Side-chain edits in a minibinder against a Thermococcus RNA methyltransferase

A protein surface that mixes charged side chains, nonpolar groups and exposed backbone poses a problem of exchange: a binder has to make up for the interactions with water that it displaces. The site here is such a surface, spread over the helices, strands and loops of an RNA methyltransferase from an unclassified Thermococcus.

Target sequence: MISIVLVEPEGPANIGMVARTMKNFGFSSLVLVNPNITEESYSYAVHAVEVLENAMIVESFEEALGLFDVAVGTTGKPGKTYIPERAPLMPWELRETLRGYSGRVGIFFGRESIGLKNDELNRLDFTVTIPTSEAYPVMNLAQAAAVILYELSKAKPEPVVDALEPATEREKEELVKIWAKLLEVLNYPKDAERREVFVKVFRKAVGKAFLYGREVHTLIGPIRRAALRLGECGDAERREV

Starting minibinder, 78 residues: MIVVDIFKARNAGSPDPMLAVALIEKESGRGRVSAFVELKGLSKAERREKVREAIAEVLEEEGVSLSEVEIEKLKVDD

Folding the sequences together gives this model.
């Protein structure tokens, strides 16, 4: 299920226009974080008033995060290369990434004035950006929503694909644990503090991968087997020298 | 670490508050399962029982035991 999340939207009219745009493309799940919602919002929603009436209001960004399996940020600044949003998706790439996914997805839009804050972006799984001309890269909130929602409205489940259950947090943590075990057996990197950084990076990658429980189990097997074999081999090789 | 987070929510078209009960991975803040408890017309004891039922529901759906989690941010008076 795909939800639109407006984080502290400043313009009441924009809230209404987003709701209207959502109905245009067949979306109905709206979450509002500490919104500036007024009668003007309902006026601009026109025939999409039920989208606003059914919208869920929460008090903080953290509370909104807690409603979703996957959280996607929107940004107007493509091209950052080393942070979690260093390779933002294009709207059509987001469409294909989400195709057939059965989990709860939140698409987060920030304030009109400042967008999503950097500390908010760092807590999201990944980002999407709309490629705009250099002449005028700024988009109104509802216009940005329309582009993204149009692409997502074209996503249909792949035929013959069984419904898959998202990986649980326990399953993902088991995968991270066996990765950490493999690094320990390899003694790589040799510095234990650097090794912890490698584990942290892997945990973030697992969190971003949209894994199903079946896929986690498929990944665990070879890694566990490698860790066991290397542990056995390492002792024998030391004794031979 | 897995935590149960409980916080206030409401639908914009309704004056009636509810509680969201979410199972959260603490480091990421991401939720896997949410259940909602409508508070209208419930006594204090009824609220506690509904919240306990919602906690059990989210834990069962994710296959997590109550002993493996920490309950945070209770916003319902006792």
């Amino acid at each position: 299920m795909i939800s639109i999340v407006l984080v502290e939207p400043e313009g009441p009219a924009n809230i209404g226009m987003v709701a209207r745009t959502m109905k245009n493309f067949g979306f109905s799940s709206l979450v509002l974080v500490n919104p500036n919602i007024t009668e003007e919002s309902y006026s601009y929603a026109v025939h999409a008033v039920e989208v606003l009436e059914n919208a869920m209001i929460v008090e903080s960004f953290e509370e909104a995060l807690g409603l979703f399996d996957v959280a996607v940020g929107t940004t107007g600044k493509p091209g950052k290369t080393y942070i979690p949003e260093r390779a933002p998706l294009m709207p059509w790439e987001l469409r294909e990434t989400l195709r057939g996914y059965s989990g709860r997805v939140g698409i987060f839009f920030g304030r009109e004035s400042i967008g999503l804050k950097n500390d908010e972006l760092n807590r999201l799984d990944f980002t999407v950006t709309i490629p705009t001309s250099e002449a005028y890269p700024v988009m109104n909130l509802a216009q940005a929503a329309a582009v993204i929602l149009y692409e997502l409205s074209k996503a249909k489940p792949e035929p013959v694909v069984d419904a898959l259950e998202p990986a649980t947090e326990r399953e993902k943590e088991e995968l991270v644990k066996i990765w950490a075990k493999l690094l320990e057996v390899l003694n790589y990197p040799k510095d234990a503090e650097r090794r912890e950084v490698f584990v942290k990076v892997f945990r973030k990658a697992v969190g971003k991968a949209f894994l199903y429980g079946r896929e986690v189990h498929t990944l665990i097997g070879p890694i566990r087997r490698a860790a066991l074999r290397l542990g056995e081999c390492g002792d024998a090789e030391r004794r031979e020298v | 670490m897995i935590v149960v987070d409980i916080f206030k929510a409401r639908n914009a078209g309704s004056p009636d508050p509810m509680l969201a009960v979410a199972l959260i991975e603490k480091e990421s803040g991401r939720g896997r399962v949410s259940a909602f408890v409508e508070l209208k017309g419930l006594s204090k004891a009824e609220r506690r029982e509904k919240v306990r039922e919602a906690i059990a529901e989210v834990l069962e759906e994710e296959g997590v035991s109550l002993s493996e989690v920490e309950i945070e941010k209770l916003k319902v008076d006792d």

All structures and effects come from comparing computed models, and none is measured. Each variant is made from and compared with the reference, meaning the best design so far. Edits are always in the binder.

If Asp5Arg is introduced into the binder's first strand, predicted binding improves greatly. Aspartate makes no lasting contact with the target, whereas arginine forms a salt bridge with target Glu62. A long, positive side chain probably suits this acidic neighbour better than a short, negative one. Binder Gly29 also gains a backbone hydrogen bond with target Gly66. This variant becomes the reference.

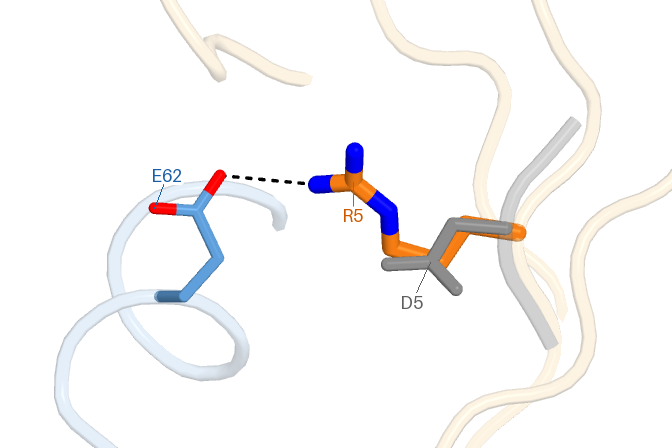
Asp5Arg beside target Glu62, with the old side chain gray, the new one orange and target residues blue. Here and below, any dashes link polar atoms that lie close in one sampled model; only those that persist from model to model count as bonds in the text.

According to the structural model, Asn11Trp with Gly29Trp decreases binding. In the first strand, Asn11 only grazes target residues Glu53 through Met56, while tryptophan rests against Asn54, Ala55 and Met56. In a binder loop, Trp29 keeps the backbone bond to target Gly66 and adds contact with target Arg123. The added contacts do not explain the loss, and neither edit can be blamed alone. Both are dropped.

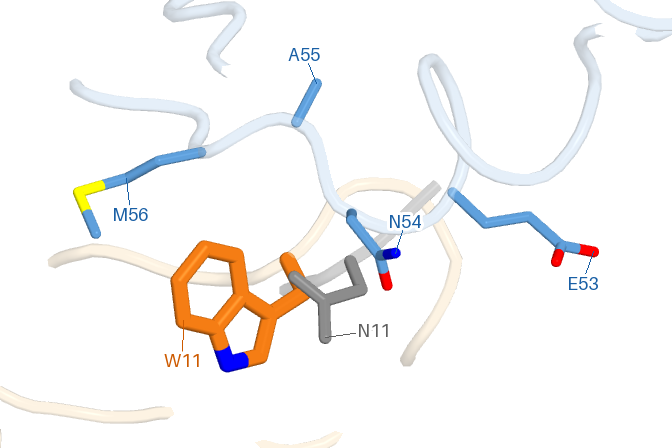
Asn11Trp with target Glu53, Asn54, Ala55 and Met56.

The Arg30Thr substitution reduces predicted affinity. From its loop, Arg30 lies against target Leu65, Asp69 and Ala71, hydrogen-bonds to the backbone of Arg123 and forms a salt bridge with Asp125. Threonine retains only the Leu65 contact, presumably because it has neither the reach nor the charge for the rest. Arg30 stays.

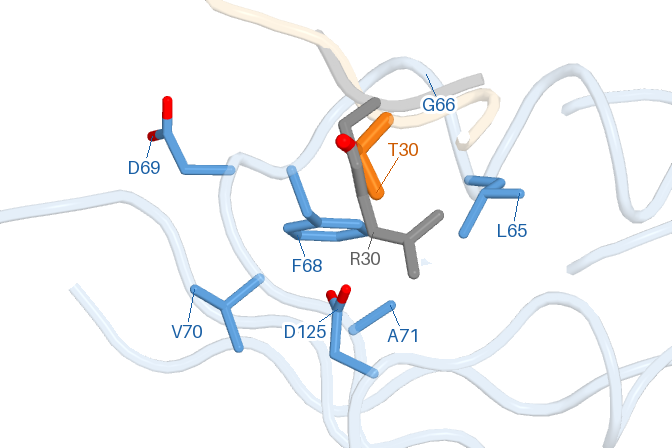
Arg30Thr among target residues including Leu65, Asp69, Ala71 and Asp125.

Predicted binding with Val33Trp holds about level. Valine at this third-strand position merely brushes target Arg104, and tryptophan does the same. The much larger ring apparently finds no additional target surface to cover, and the edit is not kept.

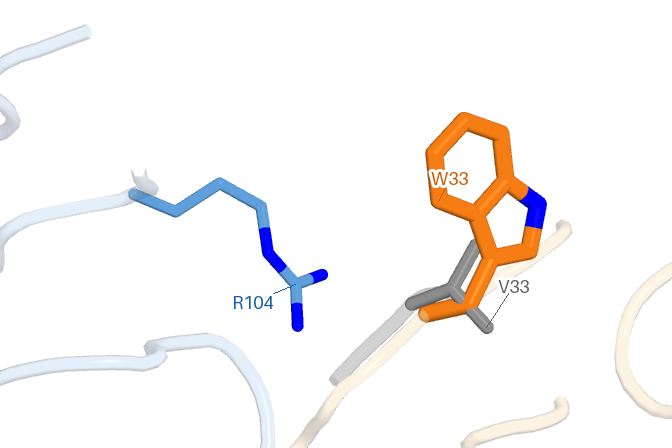
Val33Trp near target Arg104.

Swapped into the reference, Asn11Tyr boosts modelled binding. Where asparagine makes only glancing contact, tyrosine lies against target Asn54 and Met56. Elsewhere, binder Ile2, Lys8 and Glu25 gain contacts, while Phe7, Ala9 and Phe36 lose some. An aromatic ring against methionine is a plausible benefit, although tryptophan reaches the same residues in an earlier variant that fares worse. Either ring size or the accompanying Gly29Trp could account for that difference. Tyr11 joins Arg5 in the reference.

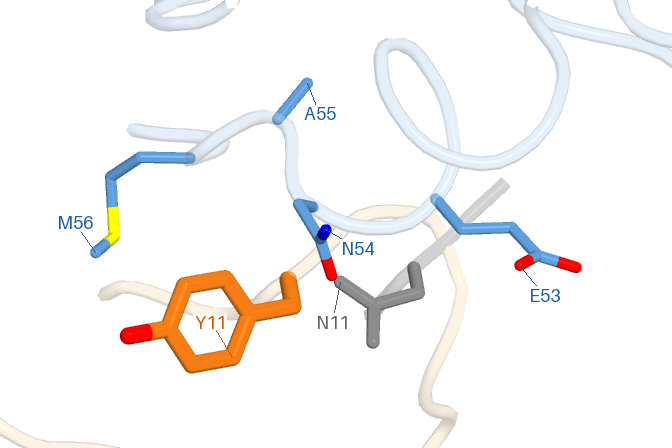
Asn11Tyr with target Glu53, Asn54, Ala55 and Met56.

If Arg5Asn is introduced, binding is expected to weaken sharply. The salt bridge to target Glu62 disappears, and asparagine finds no stable partner. Among other shifts, binder Phe7 loses target Val58 and binder Lys8 loses target Glu59. Since a neutral side chain also does poorly here, arginine's advantage seems to go beyond removing aspartate's negative charge. Arg5 is retained.

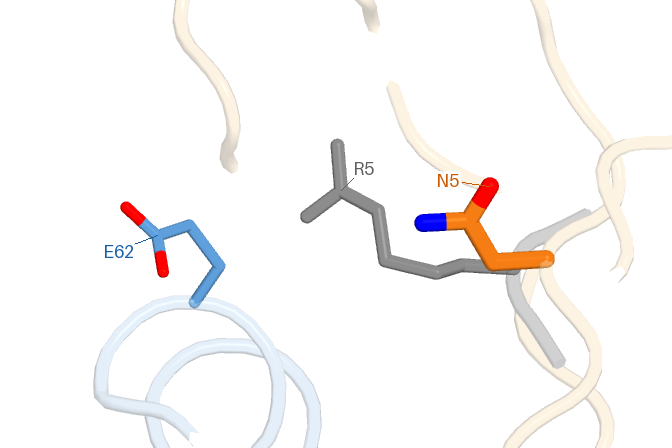
Arg5Asn beside target Glu62.

In the model, Glu25Arg leaves binding essentially unaffected. Both side chains at this second-strand position touch target Glu169, but glutamate pairs with target Arg203, while arginine pairs with Glu169 itself. The hydrogen bonds of binder Arg32 also rearrange. With partners of either charge nearby, the reversal may simply trade one salt bridge for another. The reference keeps Glu25.

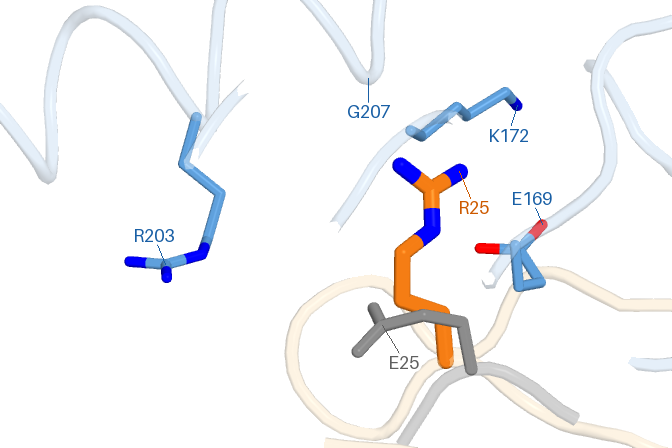
Glu25Arg with target Glu169, Lys172, Arg203 and Gly207.

Together, the Gly13Ser and Leu74Lys substitutions reduce computed affinity. In the loop after the first strand, serine preserves glycine's backbone bond with target Glu53 and adds packing and a side-chain hydrogen bond to that residue's backbone. In the fourth strand, position 74 hardly reaches target Glu63 as either leucine or lysine. These contacts offer no clear cause for the decline, and the edits are not tested separately. Neither is kept.

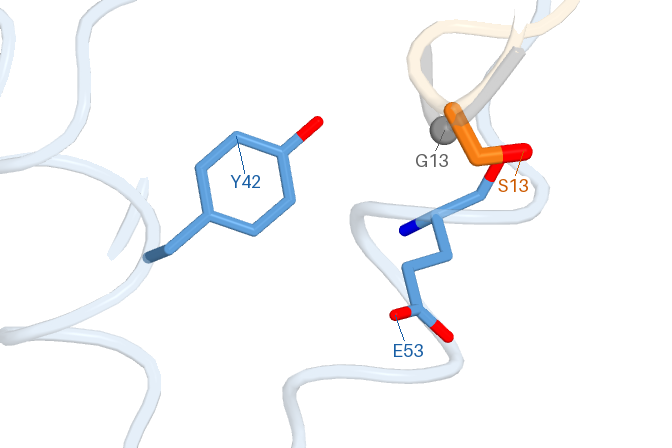
Gly13Ser near target Tyr42 and Glu53.

Modelled binding with Val33Glu is about unchanged. A carboxylate could in principle pair with target Arg104, but glutamate stays at the fringe of that residue, just as valine does. Some packing shifts elsewhere without evident net effect. Position 33 thus seems to tolerate both bulk and charge, and the reference stands.

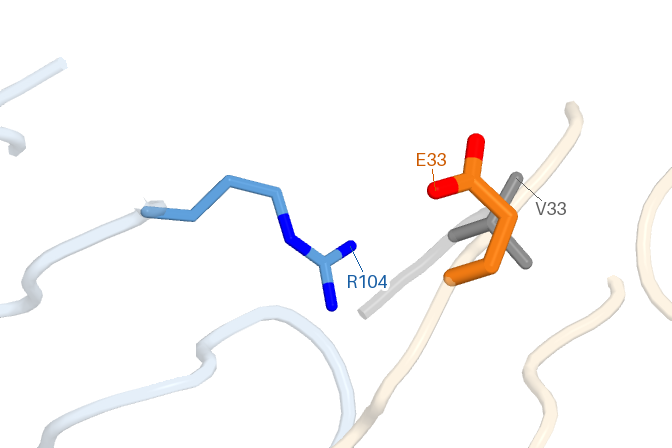
Val33Glu near target Arg104.

Placed together in the reference, Arg5Ser and Arg30Thr impair predicted binding. Ser5 loses the salt bridge to target Glu62. Thr30 touches target Leu65 but gives up Asp69, the Arg123 backbone and Asp125. The direction agrees with the earlier single edits, though the contacts do not explain why this pair costs less than Arg5Asn alone. Both arginines remain.

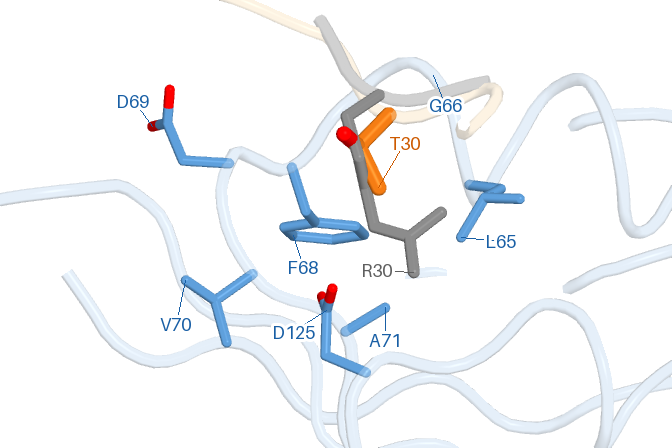
Arg30Thr with target residues including Leu65, Asp69 and Asp125.

If Val33Ala and Lys75Arg are introduced together, predicted binding improves. Alanine, like valine, only skims target Arg104. At loop position 75, lysine scarcely meets target Glu59, whereas arginine forms salt bridges with both Glu59 and Glu63. Its broad guanidinium group is well suited to spanning neighbouring carboxylates. That is a plausible source of the gain, but the paired edits cannot be credited separately, and binder Phe7 and Phe36 also regain contact with target Leu67. Both edits enter the reference.

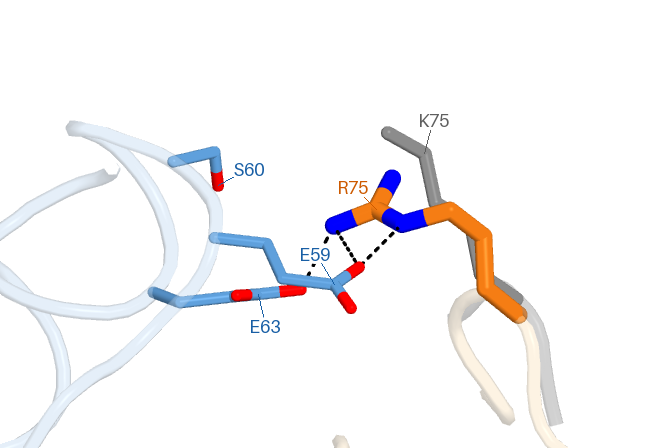
Lys75Arg with target Glu59, Ser60 and Glu63.

According to the structural model, Phe7Asn with Arg30Met decreases binding greatly. In the first strand, Phe7 covers target Val58, Glu63 and Leu67, of which asparagine keeps only Glu63. Met30 lies along target Leu65 and Phe68 through Ala71, but lacks arginine's bonds to the Arg123 backbone and Asp125. Lost nonpolar burial at one position and lost polar pairing at the other may both contribute. The variant is set aside.

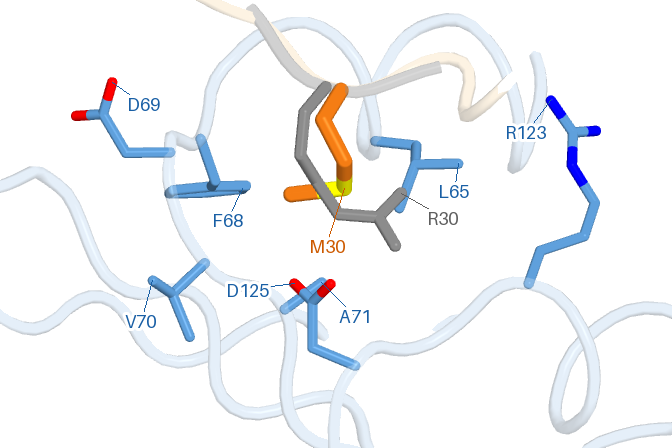
Arg30Met among target Leu65, Phe68 through Ala71, Arg123 and Asp125.

The Ile2Leu substitution is roughly neutral for predicted affinity. Near the start of the first strand, neither side chain makes persistent contact with the target in this background, so moving the branch point probably changes little that the target encounters. Ile2 stays.

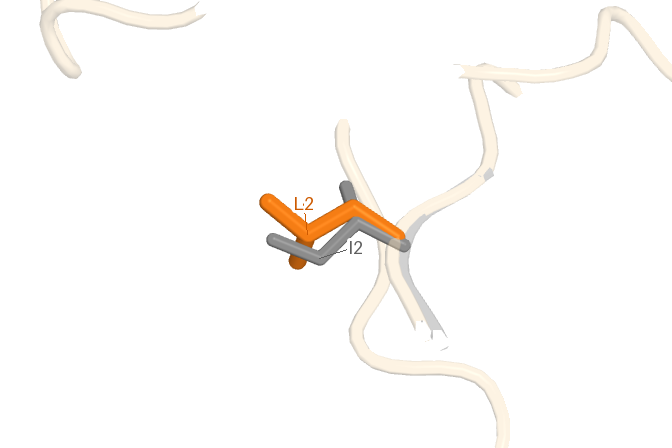
Ile2Leu, with no target residue close enough to be drawn.

Computed binding with Phe7Arg worsens markedly. Arginine stays against target Glu63 and forms a salt bridge with it, but loses target Val58 and Leu67. Meanwhile binder Arg75 loses its bridges to target Glu59 and Glu63, and new contacts from binder Arg32 do not make up the deficit. The edit probably both uncovers a nonpolar patch and competes for a carboxylate that already has a partner. Phe7 is retained.

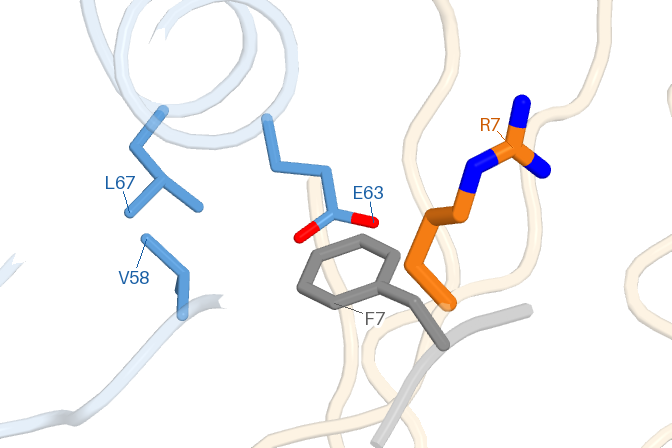
Phe7Arg with target Val58, Glu63 and Leu67.

Swapped into the reference, Lys8Pro does not appreciably alter modelled binding. Lysine has only marginal contact with target Ile57, Val58, Glu59 and Glu63, and proline is similarly peripheral to Ile57 and Glu63. Proline lacks a backbone NH and often disrupts strands, yet the model appears to accommodate it at this point in the first strand. The edit is not carried forward.

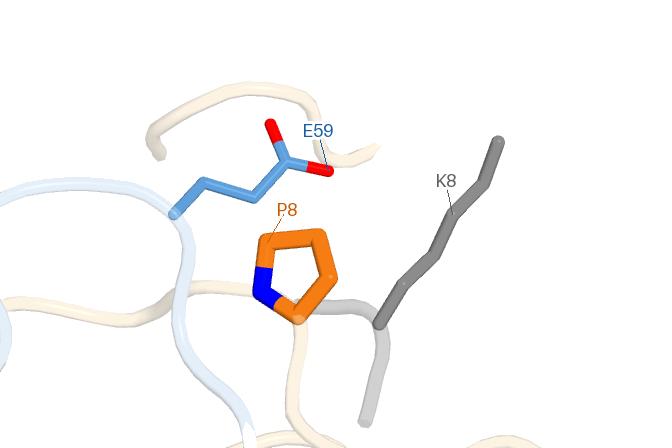
Lys8Pro near target Glu59.

If Arg75Leu is introduced, binding is predicted to weaken. The salt bridges with target Glu59 and Glu63 vanish, leaving leucine in faint contact with Glu59. This variant isolates position 75 and supports the inference that arginine contributes through charge pairing, which a hydrocarbon side chain cannot supply. Arg75 stays.

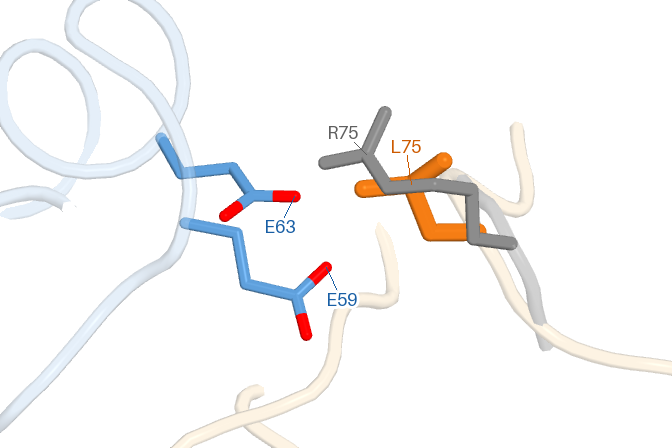
Arg75Leu with target Glu59 and Glu63, the old binder laid onto the new pose.

In the model, Arg30Lys leaves binding about the same. Lysine keeps the salt bridge with target Asp125 and rests against it and target Leu65, while giving up Asp69, Ala71 and the Arg123 backbone bond. Set beside threonine, this suggests that a positive charge able to reach Asp125 matters more than arginine's other contacts. The reference keeps Arg30.

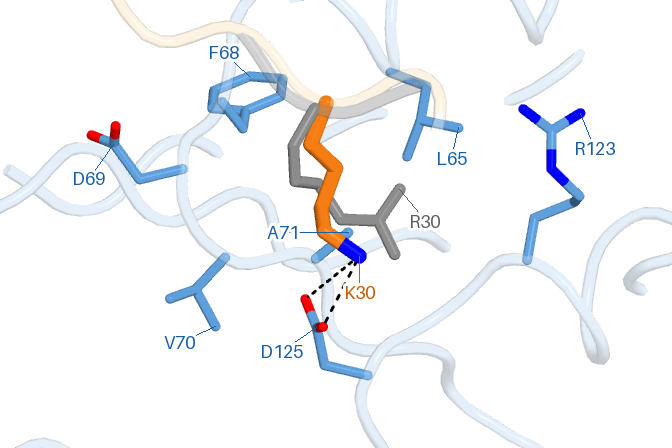
Arg30Lys among target residues including Leu65, Arg123 and Asp125.

The paired Arg30His and Gly31Leu substitutions strongly reduce predicted affinity. Histidine barely reaches target Asp69 and Asp125 and forms no salt bridge. Next to it in the loop, leucine contacts target Gly66, Leu67 and Arg104, but glycine's backbone bonds to target Phe68 and Arg104 are gone, as is the bond from binder Gly29 to target Gly66. The loop may need glycine's small size and flexibility to sit closely, although that effect cannot be separated from the loss of arginine. Neither edit is kept.

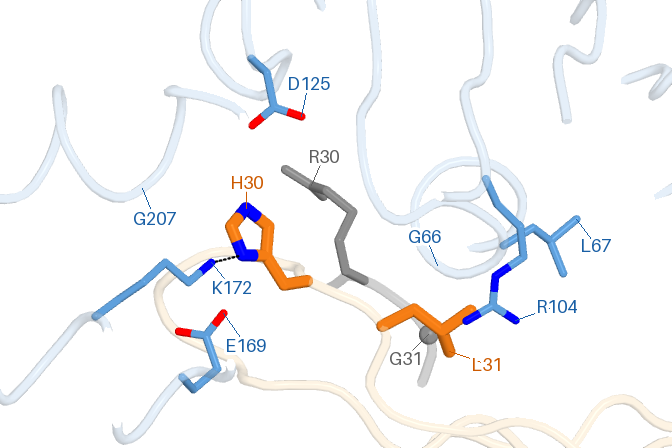
Arg30His and Gly31Leu with target residues including Gly66, Leu67, Arg104 and Asp125.

The best design of the series carries Asp5Arg, Asn11Tyr, Val33Ala and Lys75Arg. Its predicted binding is far better than that of the start, and its interface is modelled with confidence.

Final sequence: MIVVRIFKARYAGSPDPMLAVALIEKESGRGRASAFVELKGLSKAERREKVREAIAEVLEEEGVSLSEVEIEKLRVDD

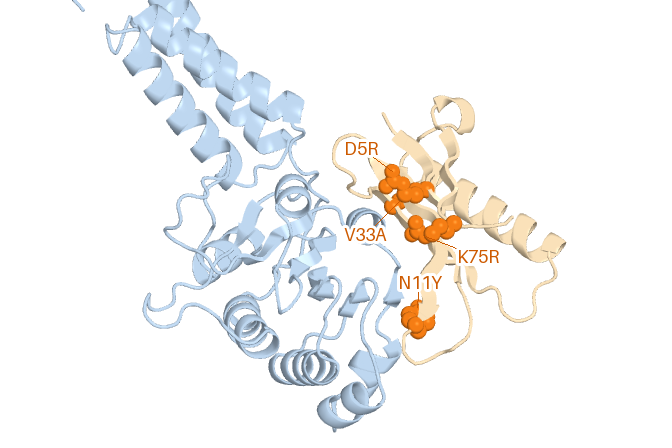
The whole final complex, with the target pale blue, the binder pale orange and side chains that differ from the start as orange spheres.

Against this target, the predictions favor long, positive side chains placed at particular carboxylates: binder Arg5 at target Glu62, Arg75 at target Glu59 and Glu63, and arginine or lysine at position 30 for target Asp125. They also favor aromatic packing, with binder Phe7 over target Val58 and Leu67, and Tyr11 against target Asn54 and Met56. Binder Ala9 and Phe36 add to that packing, though neither is varied. Backbone hydrogen bonds complete the modelled interface, running from binder Arg10, Ala12 and Gly13 to the target stretch from Glu53 to Ile57, and from binder Gly29 and Gly31 to target Gly66, Phe68 and Arg104.

Binder positions 2, 8, 25 and 33 tolerate the replacements tried. The predictions disfavor short or uncharged side chains at positions 5, 30 and 75, and they disfavor trading the Phe7 ring for a polar group, even one that makes a salt bridge. They also suggest keeping the glycines at 13, 29 and 31, though that caution rests only on paired edits.